# Antibody substitutions at the surface of a DUF4087 protein

The target is a DUF4087 domain-containing protein from Pseudomonadota. Its site spans strands, loops and helices, mixing charged and hydrophobic side chains.

Target sequence: MRKFLPLAILILSSYVFASELRCGWLQNPIPANQWLIDKDGTWDISLEGGYSAPGIEKLKDFPDDQFVKTNGNYGYGCSCNRVDVNKSDKKVTKIYSSKILPLSRYETDKTLPKP

Starting antibody Fv: VH: EVQLVESGGGLVQPGGSLRLSCAASGFTFSDYDMNWVRQAPGKGLEWVGEIDSKKSGYTTHYAESVKGRFTISRDDSKNSLYLQMNSLKTEDTAVYYCARELGYDKDTGEFHYGFDPWGQGTTVTVSS VL: DIVMTQTPLSLSVTPGQPASISCKSSQSFDELEGFSNLNWVLQKPGQSPQRLIYEASKRASGVPDRFSGSGSGTDFTLKISRVEAEDVGVYYCMQVLDSWTFGQGTKLEIK

Predicted complex (target, then binder):
């Protein structure tokens, strides 16, 4: 007799799984190690020897003038990324899209750590 | 000259199928994400979906209103974008535009995010 | 999804007079992308849409300087300093953050 709520629950469940846009420093200081630093903290994208977020190939290659090299061809830039996350693990669980931002975007933003 | 030309529109009954084409010229087609946008009669613009460039693996993304019914594809060797529309509904009646998605332009340092150019459109009418 | 709300939806202007169109987003561009990546698009009667303004305030190639865009965060404005007959059409704001979303459109007519 309580089956008349399943449709409402299904509709609400689809809204709960909507992707998020997260923007900040995209760090790749060594091979197979990437994370996004935004106003809410650090979100793992890949870790050497283990994790790699589905959709990681959608991260845009940064042109030289929008990227700071800290280790050979590795380093960091600024991007906005549409993602799914696991908030308790601070992990990106899927990447849908990525856009390059100006490298200067967060230089003076006191809400973000320095890269 | 950068150009996009749509074709394949027509009259179709509800539940039917139709395939739209968009011919591109004047730019390196494989480098760009491509989009479909539609406009119902007397209404505003509605994004339909996109397909990523070759470098980004040709991934597609769709508006919720068309997901599961429409499929976007491209053939970079023919400089062509396609929209396969299945299970058509009367609310799919619209002019359909293809559009080239712009991003960061490394030659000018400009962040051009948006659509340029738009095609001329092709009309789809879904009516019994 | 991000909702873009335009006002007014219709505008009738005497030639040579200014016009102003407002666009409000349901989410702040500053919080999402960190810069105002908003487009204005014009669709003249019987024509396909064409890009008018990018990055909230930058004119696309060939756009006359009587068109200007401004705003940030959630509030954006398109201004035409002196409306001409060729400016008739429907003006759309367009967000380029997550998925591409358009405002409802503002129809500009000549009195």
């Amino acid at each position: 007799m309580r089956k008349f709520l399943p449709l409402a629950i299904l509709i609400l469940s689809s809204y709960v799984f909507a992707s998020e846009l997260r923007c900040g420093w995209l760090q790749n200081p060594i091979p197979a190690n990437q994370w996004l630093i935004d106003k809410d903290g650090t979100w793992d994208i890949s870790l050497e020897g283990g994790y790699s977020a589905p959709g990681i190939e959608k991260l845009k290659d940064f042109p030289d003038d929008q990227f700071v090299k800290t280790n050979g061809n590795y380093g960091y830039g600024c991007s906005c990324n549409r993602v799914d996350v696991n908030k308790s693990d601070k992990k990106v669980t899927k990447i849908y899209s990525s856009k390059i931002l100006p490298l200067s975007r967060y230089e003076t933003d006191k809400t973000l750590p320095k890269p | 000259e950068v150009q996009l030309v749509e074709s394949g529109g027509g009259l179709v009954q509800p539940g039917g199928s139709l395939r739209l084409s968009c011919a591109a010229s004047g730019f390196t087609f494989s480098d760009y994400d491509m989009n479909w946008v539609r406009q119902a009669p007397g209404k505003g613009l509605e994004w339909v979906g996109e397909i990523d460039s070759k470098k980004s693996g040709y991934t597609t993304h769709y508006a919720e209103s068309v997901k599961g019914r429409f499929t976007i594809s491209r053939d970079d060797s023919k400089n062509s974008l396609y929209l396969q529309m299945n299970s058509l509904k009367t609310e799919d009646t619209a002019v359909y535009y293809c559009a080239r998605e712009l991003g960061y332009d490394k030659d000018t340092g400009e962040f051009h995010y948006g659509f340029d150019p738009w095609g001329q459109g092709t009309t789809v009418t879904v009516s019994s | 999804d991000i909702v873009m709300t335009q006002t007014p939806l219709s505008l009738s202007v005497t030639p040579g007079q200014p016009a102003s169109i407002s666009c409000k987003s349901s989410q702040s561009f500053d919080e999402l992308e960190g810069f105002s990546n908003l487009n204005w698009v014009l669709q003249k009667p019987g024509q396909s849409p064409q890009r008018l303004i990018y990055e909230a305030s930058k004119r696309a190639s060939g756009v006359p300087d009587r068109f200007s865009g401004s705003g940030s965060g959630t509030d954006f404005t398109l201004k035409i300093s002196r409306v001409e007959a060729e400016d008739v059409g429907v003006y759309y704001c367009m967000q380029v953050l997550d998925s591409w979303t358009f405002g409802q459109g503002t129809k500009l007519e000549i009195k």

Binder residues are marked VH or VL and numbered sequentially along each chain; unmarked residues are the target's. All structures and effects on binding are a prediction model's presumably reasonable estimates, not measurements.

## The VH loops and VL CDR-L3

What does VH T59W/F111V do, given that VH Thr59 rests on Lys58 and VH Phe111 covers Ile100, Leu101 and Pro102? Predicted binding is weaker. The complex cannot be placed reliably, so new contacts are unknown. Either tryptophan's bulk or valine's smaller hydrophobic surface could be responsible.

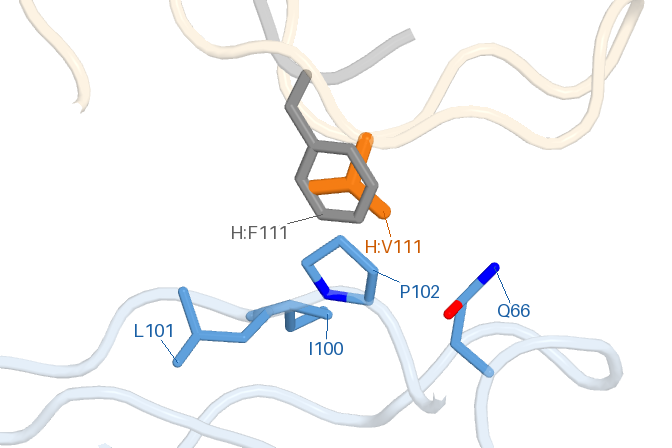
VH F111V beside Gln66, Ile100, Leu101 and Pro102, with the old side chain gray, the new one orange and target residues blue. Only one of the repeated predictions is pictured each time, with dashes for its possible hydrogen bonds; a bond that most other predictions lack is treated as absent in the text.

What about VH S56D with VL S99Y, where the first serine hydrogen-bonds to Lys60 and the second has no lasting target contact? The modelled interface improves, and this becomes the working design. VH Asp56 forms a salt bridge with Lys60, as does VH Asp52, and bonds to the Asp61 backbone. VL Tyr99 reaches Ser97 and the Tyr96 backbone. Charge pairing and longer reach may both help.

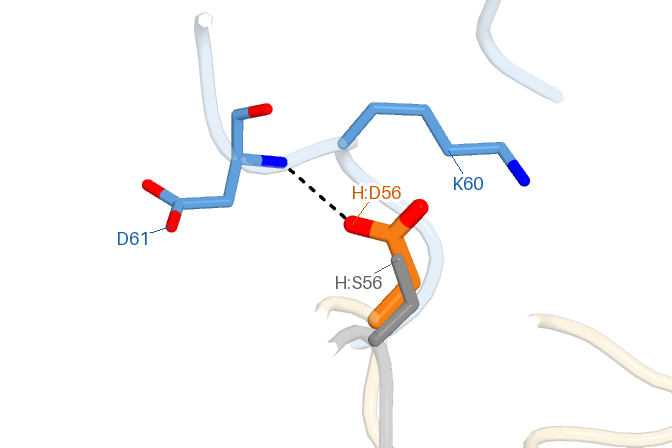
VH S56D near Lys60 and Asp61, with the old binder laid onto the new pose.

## VL CDR-L1 and the target's Gln66 loop

VL Asn37 makes no consistent contact with the target, so how does VL N37L fare? Predicted affinity increases greatly, and the substitution is kept. Leucine lies against Lys99, perhaps suiting the lysine's hydrocarbon stem better than a polar amide does. Elsewhere, VL Glu31 gains bonds to Lys39 and Tyr106, while VH Asp56 loses its salt bridge.

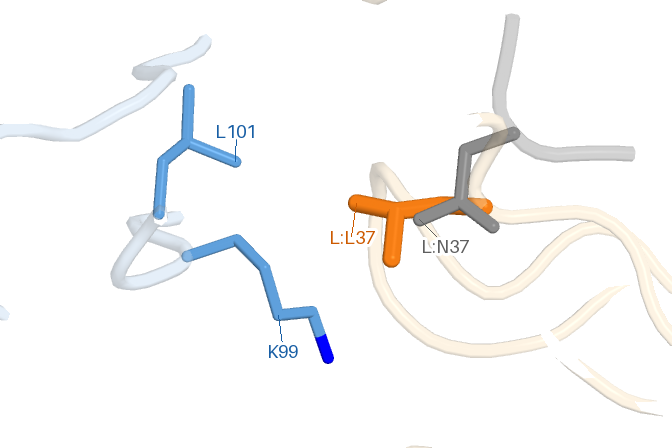
VL N37L beside Lys99 and Leu101.

VH Tyr104 lies across Pro63, Asp65 and Gln66, hydrogen-bonding to the latter two. VL Glu31 pairs with Lys39 and bonds through its backbone to Arg105 and Tyr106. What follows from VH Y104Q with VL E31I? The modelled interface deteriorates. Glutamine keeps only a bond to Asp65, and isoleucine trades the polar contacts for Leu21 and Cys23. Losing the aromatic ring is a plausible cause, though this round does not isolate it.

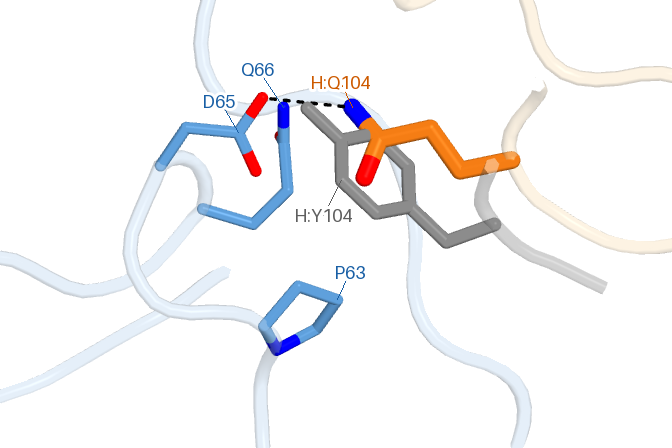
VH Y104Q with Pro63, Asp65 and Gln66.

What if VL E31L alone replaces that partner of Lys39? Predicted affinity is essentially unchanged, and glutamate stays. Leucine touches Cys23 and retains the backbone bond to Tyr106, so hydrophobic contact may offset the lost salt bridge.

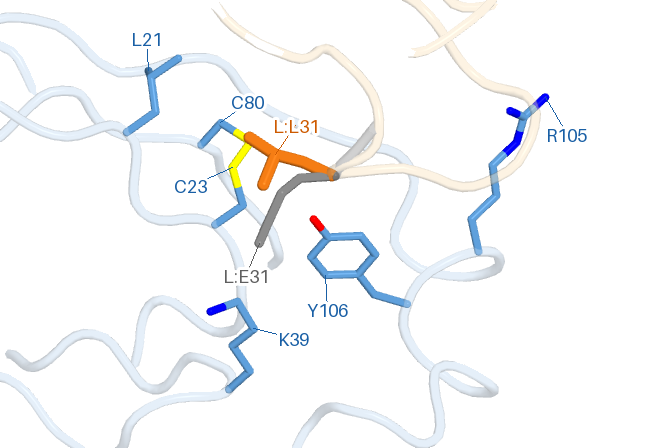
VL E31L among Leu21, Cys23, Lys39, Cys80, Arg105 and Tyr106.

## The target's Lys99 to Asp109 stretch

How does VH K55T/F111Y fare, when VH Lys55 bonds to the Asp61 backbone and VH Phe111 covers Gln66 and Ile100 through Pro102? Predicted binding is much weaker. Threonine touches Asp61 without the hydrogen bond, while tyrosine keeps the ring's contacts and adds a bond to Gln66. These contacts do not readily explain so large a loss.

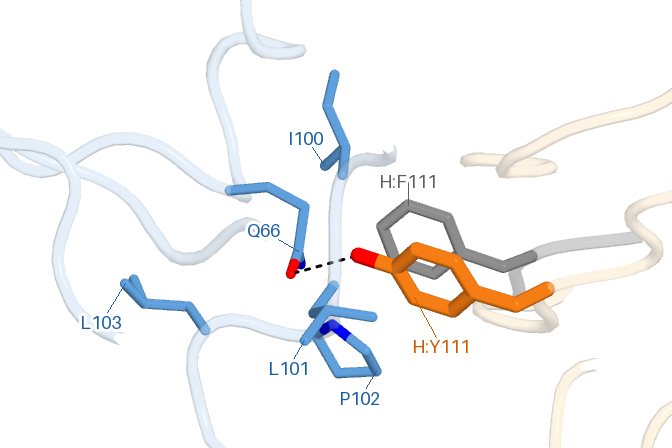
VH F111Y against Gln66 and Ile100 through Leu103.

VH Tyr113 leans on Lys99 and hydrogen-bonds to the Ile100 backbone. What is the effect of VH Y113R? It is computed to be highly unfavorable. No reliable model of the complex emerges, but a positive charge replacing a ring beside Lys99 could bring both repulsion and poorer packing.

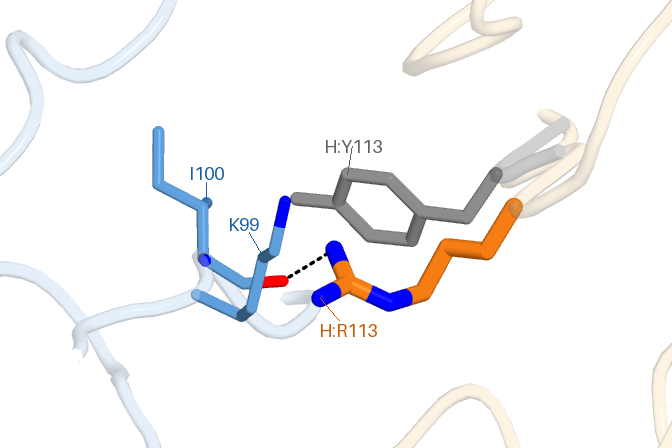
VH Y113R beside Lys99 and Ile100.

What comes of VL E33K/W100F, where VL Glu33 bonds through its backbone to Arg105 and VL Trp100 only grazes Lys99? The pair is expected to enhance affinity, and both join the working design. Lysine keeps the backbone bond, rests on Tyr106 and forms a salt bridge with Asp109. Phenylalanine has no persistent target contact, so lysine seems the likelier contributor, though it is not tested alone.

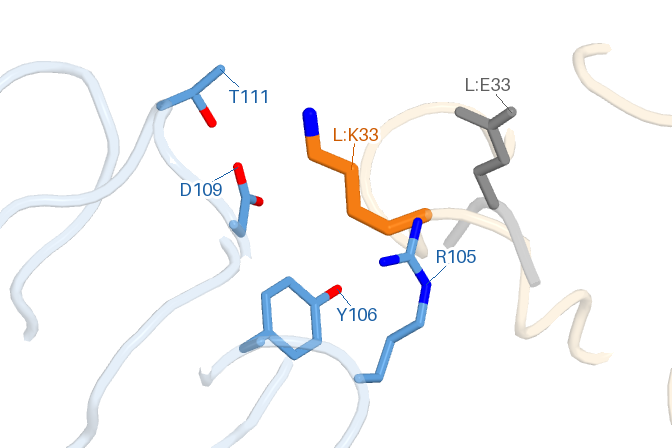
VL E33K with Arg105, Tyr106, Asp109 and Thr111.

How about VH Y113M with VL G34K, replacing the tyrosine on Lys99 and Ile100 and a glycine that skims Arg105? Predicted affinity decreases sharply. Methionine only brushes Ile100, the new lysine scarcely meets Arg105, and VL Lys33 loses its bridge to Asp109. The missing ring and hydroxyl probably matter, although replacing glycine may also strain its loop.

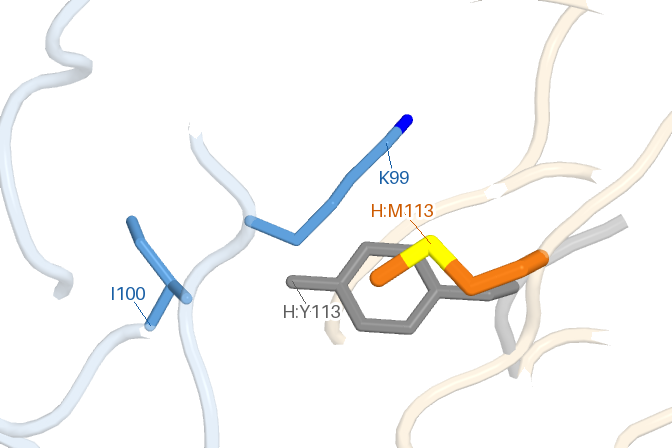
VH Y113M near Lys99 and Ile100.

## VH CDR-H2, VH CDR-H3 and VL CDR-L1

VH Asp56 contacts Lys60 and Asp61, while VL Lys33 engages Arg105, Tyr106 and Asp109. What happens when VH D56S and VL K33E restore the starting residues? The reversal is expected to reduce affinity. Serine hardly reaches Lys60, and glutamate holds only the backbone bond to Arg105. This suggests that at least one of the replaced side chains is useful.

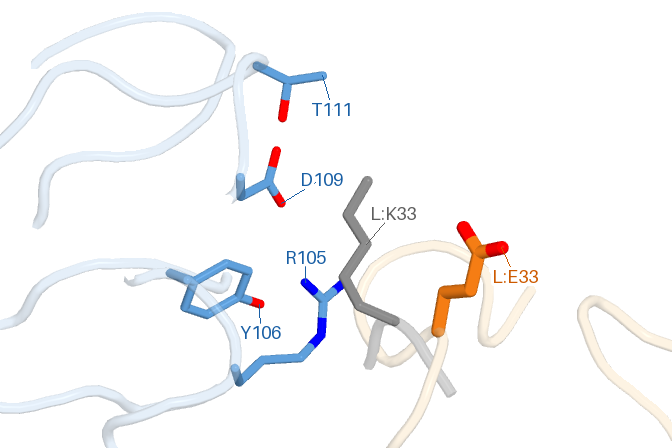
VL K33E beside Arg105, Tyr106, Asp109 and Thr111.

What does VL E31W do in place of a glutamate now contacting Cys23, Lys39 and Tyr106? The modelled interface deteriorates. Tryptophan lies on Cys23 and Cys80 but lacks both the salt bridge and the backbone bond. Since leucine is tolerated without the bridge, excess bulk or the lost backbone bond is the likelier problem.

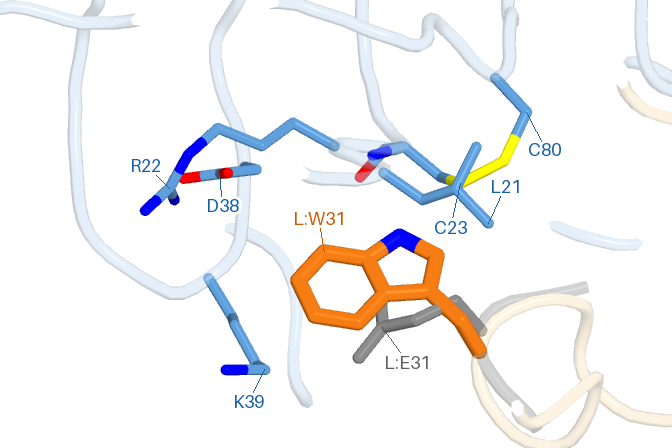
VL E31W among Leu21, Cys23, Lys39 and Cys80.

And VH F111Y with VL K33E, changing the ring over Ile100 through Pro102 and the lysine paired with Asp109? Predicted binding is weaker. Tyrosine adds hydrogen bonds to Gln66 and the Leu101 backbone, while glutamate loses Tyr106 and Asp109 and barely reaches Arg105. An acid near Asp109 may be costly, as may burying a hydroxyl, but the two effects cannot be separated.

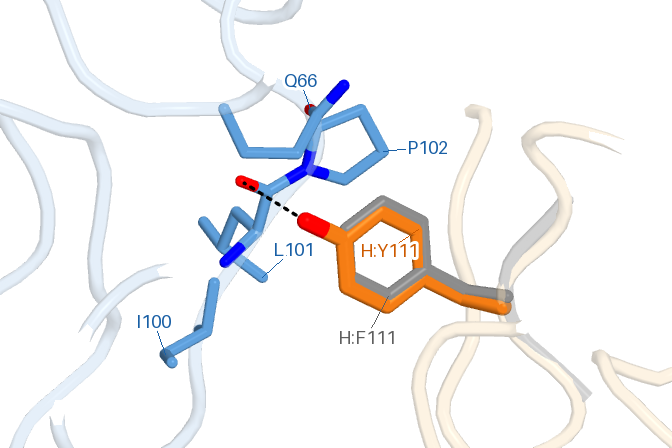
VH F111Y with Gln66, Ile100, Leu101 and Pro102.

What results from VH D56E/Y113N, altering the aspartate at Lys60 and Asp61 and the tyrosine at Lys99 and Ile100? The combination is computed to be unfavorable. Glutamate preserves the contacts but brings its charge close to Asp61, and asparagine has no stable hold on the target. Repulsion and lost aromatic packing could each contribute.

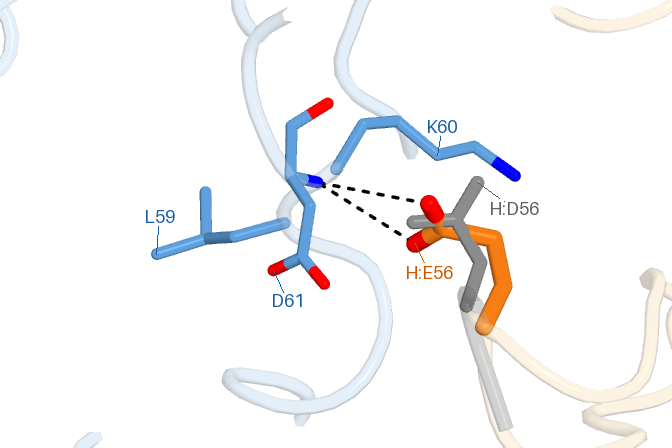
VH D56E beside Leu59, Lys60 and Asp61.

VH Thr59 now only grazes Glu57, so what does VH T59I bring? Predicted binding stays about level, and threonine is retained. Isoleucine sits against Glu57, but VH Lys55 and VH Asp56 lose their bonds to the Asp61 backbone, possibly cancelling any gain.

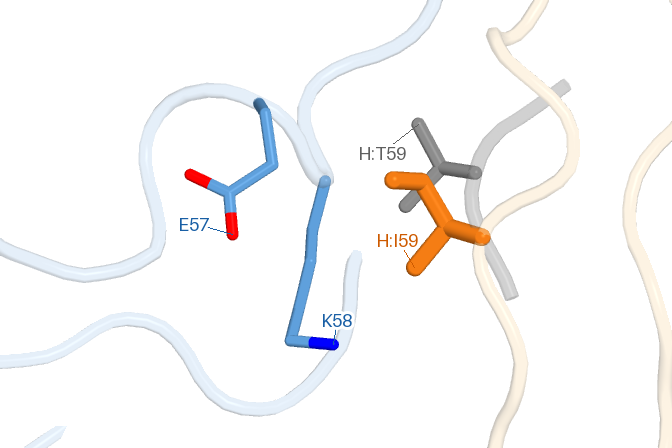
VH T59I near Glu57 and Lys58.

## The whole interface

The best design of the series carries VH S56D and VL E33K/N37L/S99Y/W100F. Its interface is confidently modelled, and its predicted binding is far stronger than the starting design's.

Final sequence: VH: EVQLVESGGGLVQPGGSLRLSCAASGFTFSDYDMNWVRQAPGKGLEWVGEIDSKKDGYTTHYAESVKGRFTISRDDSKNSLYLQMNSLKTEDTAVYYCARELGYDKDTGEFHYGFDPWGQGTTVTVSS VL: DIVMTQTPLSLSVTPGQPASISCKSSQSFDELKGFSLLNWVLQKPGQSPQRLIYEASKRASGVPDRFSGSGSGTDFTLKISRVEAEDVGVYYCMQVLDYFTFGQGTKLEIK

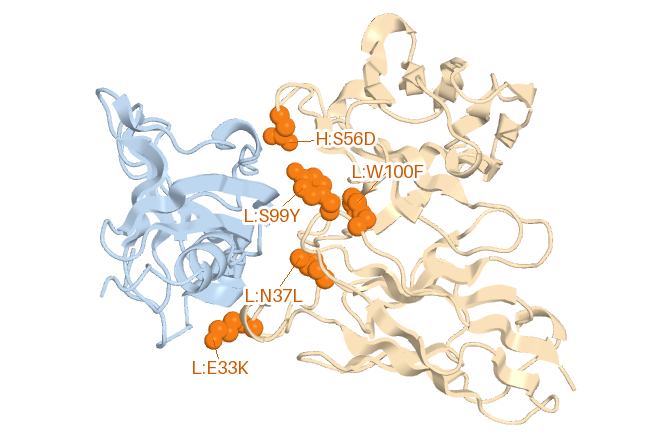
The final complex, with the target pale blue, the binder pale orange and side chains that differ from the start as orange spheres.

The predictions favor hydrophobic and aromatic cover over Lys99 through Pro102, supplied by VL Leu37, VL Phe35, VH Phe111 and VH Tyr113. Single substitutions support VL Leu37 and VH Tyr113 most directly. Around this center, on evidence from paired substitutions, they favor VH Tyr104 on the Gln66 loop, a short acid at VH 56 near Lys60, lysine at VL 33 facing Asp109, and tyrosine at VL 99 reaching the Tyr96 backbone.

VL 31 accepts glutamate or leucine, and VH 59 threonine or isoleucine. The predictions argue against replacing VH Tyr113 or placing tryptophan at VL 31 and, less certainly, against valine or tyrosine at VH 111, even when tyrosine adds hydrogen bonds.